Antibody variants against a LytTR-type domain protein

The target was an HTH LytTR-type domain-containing protein from Bacillota: MLHDGNYFQVAPEEIYYFEAVDNKVFLYLEKEVYETKRKLYELEQIFQGTDFFRASKSCIVNLAKVKSLSPAFNGRFEAFMRNGERVMISRQYVSALKEKLGL

The starting binder was an antibody Fv: VH: EVQLVESGGGLVQPGRSLRLSCTASGFTFSKYTMDWVRQAPGKGLEWVAEIGPKALGGHTEYAESVKGRFTISRDDSKSIVYLQMNSLRTEDTALYYCTRNGGDPDDPDDHGYFAVWGKGTTVTVSS VL: DIQMTQSPSSVSASVGDRVTITCRASQSVYNELNWYQQKPGKAPKLLIYKSSSLHSGVPSRFSGSGSGTDFTLTISSLQPEDFASYFCQQTYITPPTFGGGTKVEME

This is the structural model for those sequences.
């Protein structure tokens, strides 16, 4: 269970993705957004071996919350999330994504 | 000097094939995504195809209008990108440009713009 | 596909004028919008990438702004060499698509 400096406890399975913006890290649920004090590299370590996948230098996406993936321009993929949001998977991570998903 | 030179255009009948070549110089060709963009006479620009670096999986993508008929490929040892155009149609008539996608190939976010263009090679499909 | 609607289709202007060209996307492309200049018989030349980043060697009188669906290219003081056609391009999703162009011509 993720525990951040805002005294909120969030079950990992509720999290859609993490995003770094201006040296802050936010976690996105179906409709809510919270701030965490953890850095993306720390979250990557915490969630190692799970459905959480480093999608870019600024984003970690929960693959369990992806409804569909489609090719985007320049060798990227767009993840259409089950809550209707869209998350880009940058080209340097696409090979790892395909390997993880057996594509 | 960074340079792209297209060749292989010409006048052909519908249903025939042509292969375009784009010879690159002045940069590390194998690290870049390369694209083809075309422009029909007096018309706007239309993206045709792209091919990524082999190190990043070598992915290809095509405009729907050419999918199944055109094939993009690359020869990194010769620094050439090819466009094999089969089953040509009159609507394929255009000036075909080769482009280099992005700037710094070691920056994963420095992509998605065409900073380097060749002069183009003309393809005319006419009966 | 994402449709790019560019306006105006042409503009008559004089040297020294401020020229503004707009581009609207049919859905959000975030900041993945480029601007190109093209003169007759020449290949396009990149001016602006990622909505507002000025490409190396492009004069500072060119600027870009906008995000999401609405984008603007501005030439702050038109110079003789700026009479040309201008195109926007989204590169968010495949196929990358271009606007129909704006011809800037001498009044």

Binder residues are labelled VH or VL and numbered sequentially along each chain. All structures and binding outcomes here were computed, and none was measured in the lab.

Let's begin with the site. It centred on the target's Phe73, a strand residue surrounded by VH Trp47, Glu50 and Phe114 and by VL Thr91 and Pro96. Beside it, the target's loop residues Asn74 and Gly75 offered hydrogen bonds. Around this core lay charged target side chains, including Lys57, Arg76, Glu78 and Arg91. Each trial was made from, and compared with, the best variant so far, which we'll call the working design.

1. With VH L56I + VH D109R, predicted binding dropped. VH Leu56, in CDR-H2, had rested against the target's Arg91, and VH Asp109, in CDR-H3, had formed a salt bridge with the target's Lys57. The variant could not be placed reliably on the target. Putting arginine near lysine plausibly turned attraction into repulsion, although the isoleucine may also have contributed.

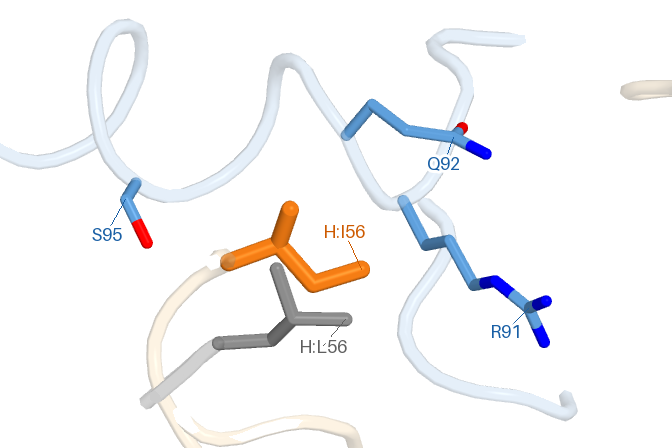
VH L56I is shown near target Arg91, Gln92 and Ser95, with the old side chain gray, the new one orange and target residues blue. Throughout, dashed lines are the polar contacts of just the one model drawn; the text counts only contacts that most of the models share.

2. When VL T91N + VL P96S was set against the working design, the prediction favored the working design by a wide margin. Both CDR-L3 residues had lined the pocket for the target's Phe73, and the VL Thr91 backbone had hydrogen-bonded to the target's Arg76. No dependable complex emerged. The pair may have disturbed that pocket, but neither mutation could be blamed alone.

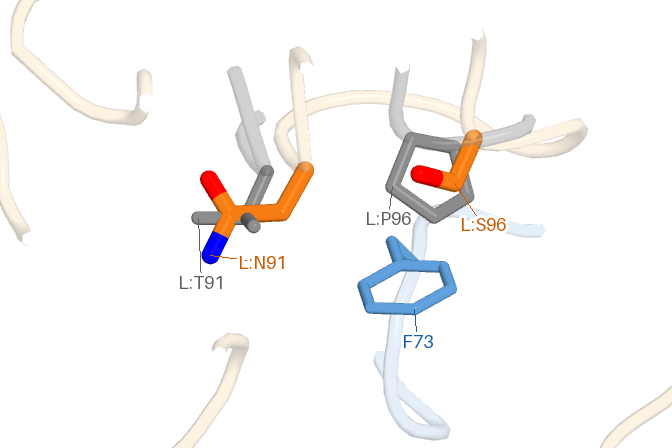
VL T91N + VL P96S is shown with target Phe73.

3. VH G57L came out as a predicted step back. VH Gly57, in CDR-H2, had only grazed the target's Ser95, and the leucine's position was uncertain. A bulky, greasy side chain may have been a poor neighbour for that small polar residue.

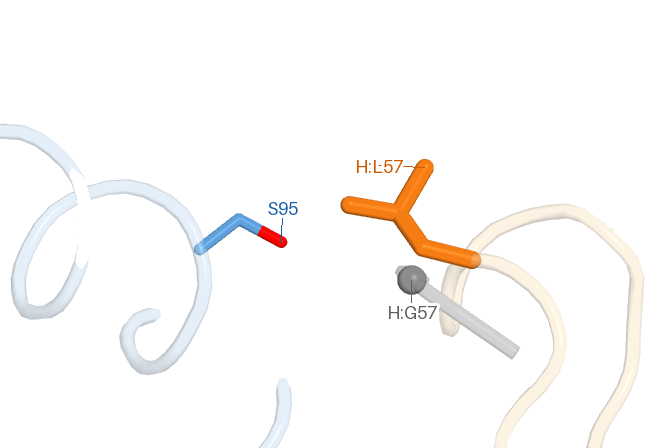
VH G57L is shown beside target Ser95.

4. The VL E32D variant looked, in the model, like a worse binder than the working design. VL Glu32, in CDR-L1, had made a salt bridge with the target's Arg76. Aspartate keeps the charge but is one methylene shorter, so lost reach was a likely cause, though there was no trustworthy structure to confirm it.

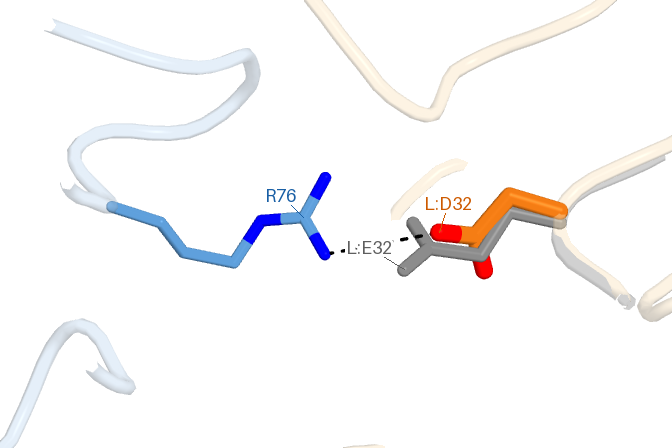
VL E32D is shown with target Arg76.

5. With VL P96L built in, the antibody was predicted to be a far looser partner. The compact ring of VL Pro96 had sat against the target's Phe73, and the variant found no convincing placement. Leucine is also hydrophobic, so the trouble was probably size or shape: it may have taken space that the phenyl ring needed.

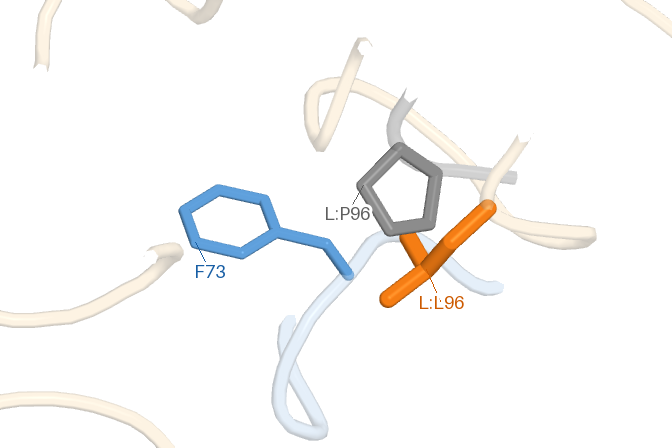
VL P96L is shown with target Phe73.

6. The VH H111R variant showed much poorer computed binding. VH His111, in CDR-H3, had hydrogen-bonded to the target's Asn74 and nestled against that residue, Arg76 and Arg91. The new arrangement was unresolved, but a long, positive side chain between two target arginines would probably have been both crowded and repelled.

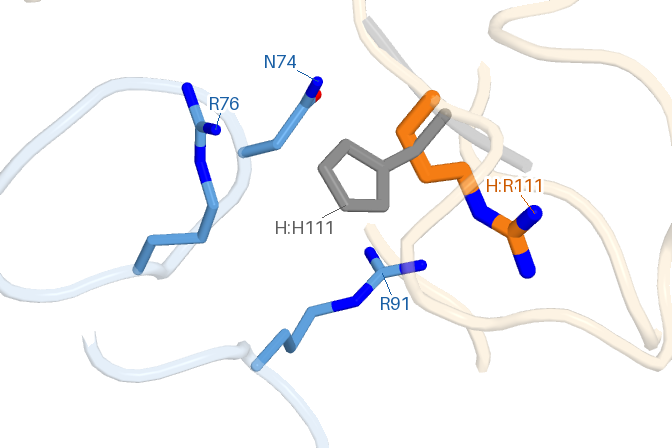
VH H111R is shown among target Asn74, Arg76 and Arg91.

7. Given VH G57N, predicted binding stayed about level. Where glycine had merely brushed the target's Ser95, asparagine hydrogen-bonded to it, and VH Glu50 and the VH Gly112 backbone gained bonds to the target's Asn74. A polar side chain thus seemed acceptable where leucine had not been. The added bonds brought no clear benefit, perhaps because they only replaced bonds to water, and the glycine was kept.

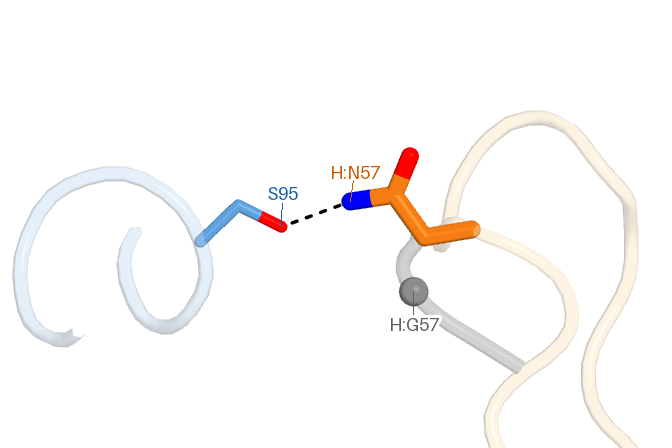
VH G57N is shown beside target Ser95.

8. Between VL I93K + VL P96M and the working design, the predicted advantage lay heavily with the working design. VL Ile93, in CDR-L3, had lightly touched the target's Ala72, Phe73 and Glu78, while VL Pro96 had supported that same Phe73. The modelled complex was too uncertain to read. Methionine may have overfilled the pocket, as suspected for leucine, but the lysine's share was unknown.

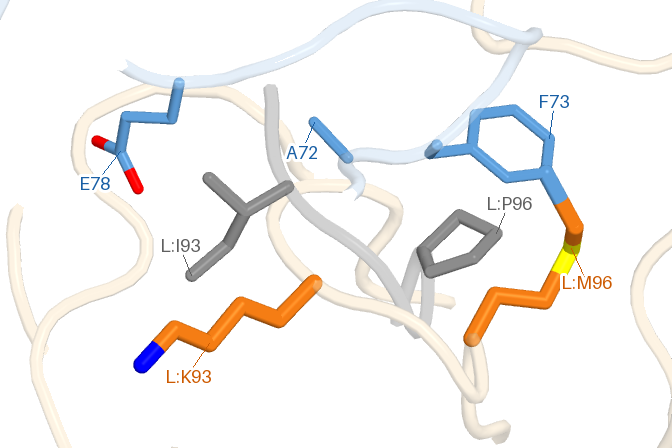
VL I93K + VL P96M is shown with target Ala72, Phe73 and Glu78.

9. VL P96A registered essentially no change in predicted binding. Alanine lay against the target's Phe73 as proline had, suggesting that smallness mattered more than the ring itself. At the target's Asn74, packing from VH Thr33 appeared and a hydrogen bond from VH Asn101 disappeared. The mutation was not carried forward.

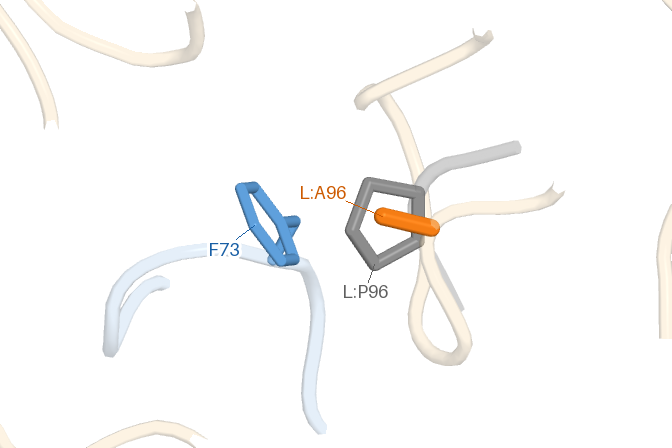
VL P96A is shown with target Phe73.

10. The VH D109Q variant looked like a weaker binder in the prediction. Glutamine is polar but neutral, so it could not reproduce the salt bridge from VH Asp109 to the target's Lys57. Its own contacts could not be established. Together with trial 1, this suggested that negative charge was useful on this stretch of CDR-H3.

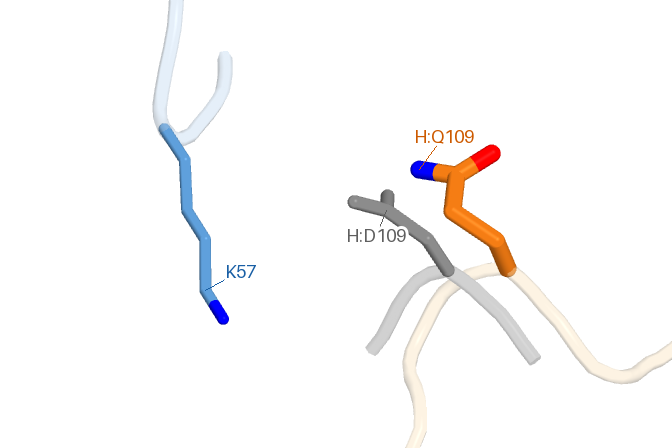
VH D109Q is shown with target Lys57.

11. With VL Y30R + VL I93G introduced, the target was expected to find the antibody a tighter partner. In CDR-L1, VL Tyr30 had skimmed the target's Arg86, whereas the arginine skimmed its Glu19. VL Gly93 kept only a faint touch on the target's Phe73. Elsewhere, VH Glu61 settled against the target's Pro71 and Ala72, and VL Thr94 against that alanine too. Meanwhile VH His111 lost its packing with the target's Arg76, and VL Tyr92 its contacts with the target's Glu78. Glycine's flexibility or arginine's charge may have allowed a better seating, but their effects were not separated. Both mutations entered the working design.

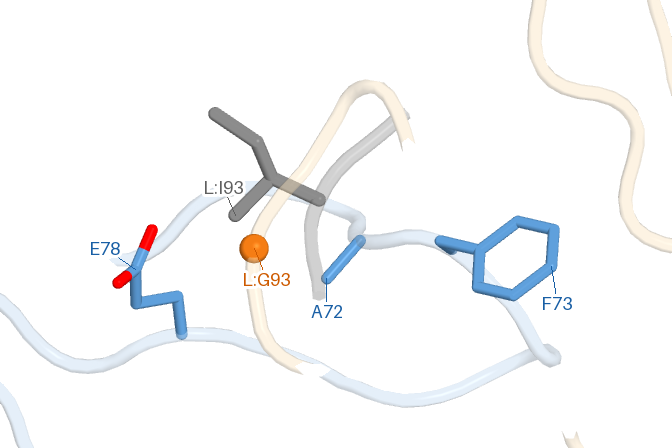
VL I93G is shown with target Ala72, Phe73 and Glu78.

12. The VH P108D variant showed better predicted binding. VH Pro108, in CDR-H3, had leaned on the target's Gln92. The aspartate instead lay against the target's Lys57 and took over the salt bridge from VH Asp109, whose backbone now bonded to the target's Arg91. VH Asp110 gained contacts with the target's Asn74 and Arg76, while VH Glu61 lost its recent packing. Another carboxylate probably suited this basic surface, and removing proline may have let the loop adjust. The mutation was kept.

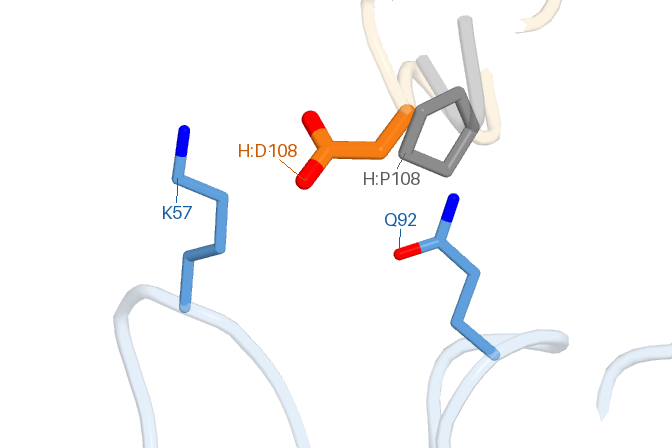
VH P108D is shown with target Lys57 and Gln92.

13. With VH G112T + VL T91M, predicted binding fell sharply. In CDR-H3, VH Gly112 had scarcely met the target's Phe73 and Asn74, and threonine now pressed against the latter. VL Met91 preserved the packing with the target's Phe73 and the backbone bond to its Arg76. These local contacts did not explain the fall. However, CDR-H3 gained contacts with the target's Lys57 and lost hydrogen bonds to its Asn74, Ser90 and Arg91, so added bulk at either position may have displaced the loop. Neither mutation was retained.

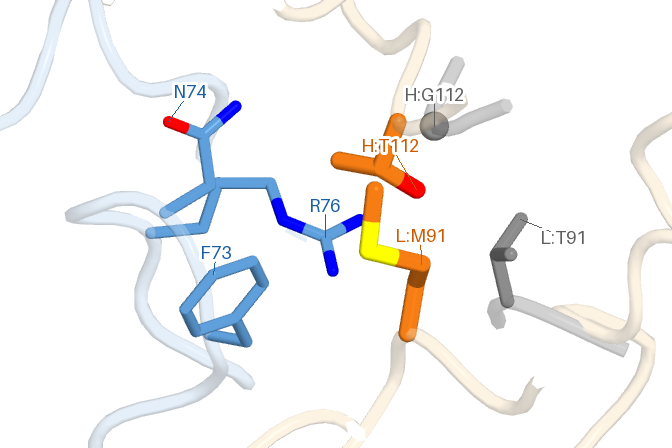
VH G112T + VL T91M is shown with target Phe73, Asn74 and Arg76.

14. For VL P96S against the working design, the predicted advantage went to the variant, and it was adopted. Serine still sat against the target's Phe73, consistent with a need for a small residue. VH Thr33 replaced VH Asn101 as a hydrogen-bond partner of the target's Asn74, and VH Leu56 reached its Gln92, while the target's Arg91 lost a backbone bond from VH Asp109 and a salt bridge from VH Asp110. These exchanges gave no single clear reason for the gain. The same serine had appeared in trial 2, which cast suspicion on VL T91N there, although the surrounding sequence had since changed.

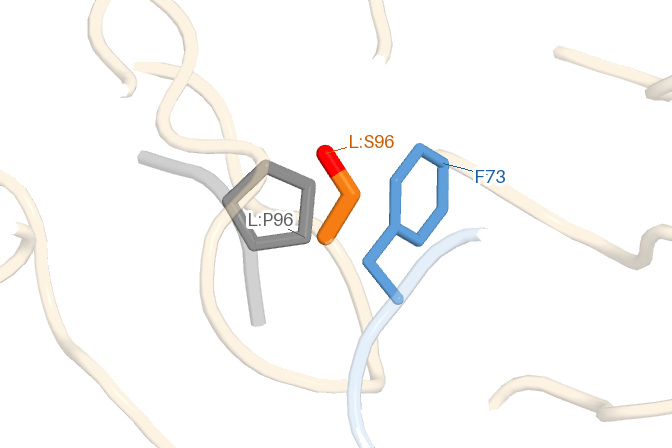
VL P96S is shown with target Phe73.

15. VL T94V brought no appreciable change in computed binding. VL Thr94, in CDR-L3, had rested on the target's Pro71 and Ala72, and the similarly shaped valine kept only the Ala72 contact. The hydroxyl appeared to matter little in this setting, and threonine stayed.

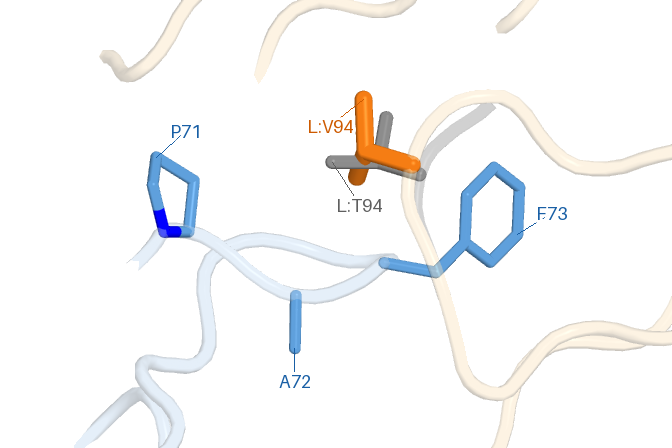
VL T94V is shown with target Pro71, Ala72 and Phe73.

The best design overall was therefore that of trial 14, carrying VH P108D + VL Y30R + VL I93G + VL P96S. It ranked far above the start in predicted binding, with a confidently modelled interface.

Its sequence was: VH: EVQLVESGGGLVQPGRSLRLSCTASGFTFSKYTMDWVRQAPGKGLEWVAEIGPKALGGHTEYAESVKGRFTISRDDSKSIVYLQMNSLRTEDTALYYCTRNGGDPDDDDDHGYFAVWGKGTTVTVSS VL: DIQMTQSPSSVSASVGDRVTITCRASQSVRNELNWYQQKPGKAPKLLIYKSSSLHSGVPSRFSGSGSGTDFTLTISSLQPEDFASYFCQQTYGTPSTFGGGTKVEME

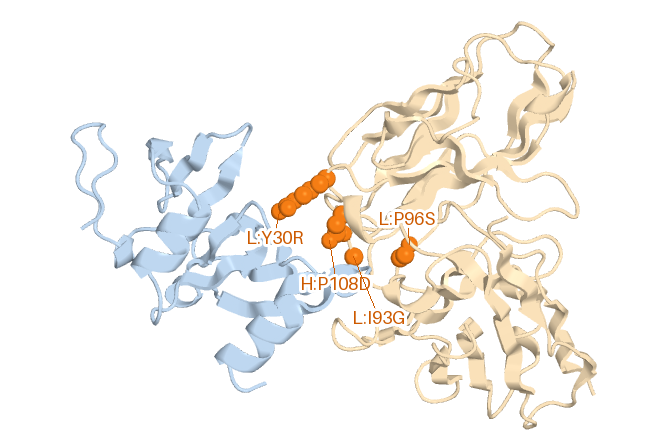
The whole final complex is shown with the target pale blue, the binder pale orange and side chains that differ from the start as orange spheres.

So what did this target want from a binder? The predictions favored a close-fitting pocket for its Phe73, with aromatic walls from VH Trp47 and Phe114, threonine at VL 91 and a small residue, preferably serine, at VL 96. Beside that pocket, the polar VH Thr33, Glu50 and His59 held the target's Asn74 and Gly75.

They also favored acids facing the basic rim: a full-length glutamate at VL 32 for the target's Arg76, and aspartates at VH 108 to 110. The loop's exact pairings varied, and in the final model VH Asp108 bridged to the target's Arg91. VL Arg30 and Gly93 were favored as a pair, while VH 57 tolerated asparagine and VL 94 tolerated valine.

The predictions argued against large side chains at VL 96, leucine at VH 57, arginine at VH 111, shortening the acid at VL 32, removing the acid at VH 109, and enlarging VH 112 and VL 91 together.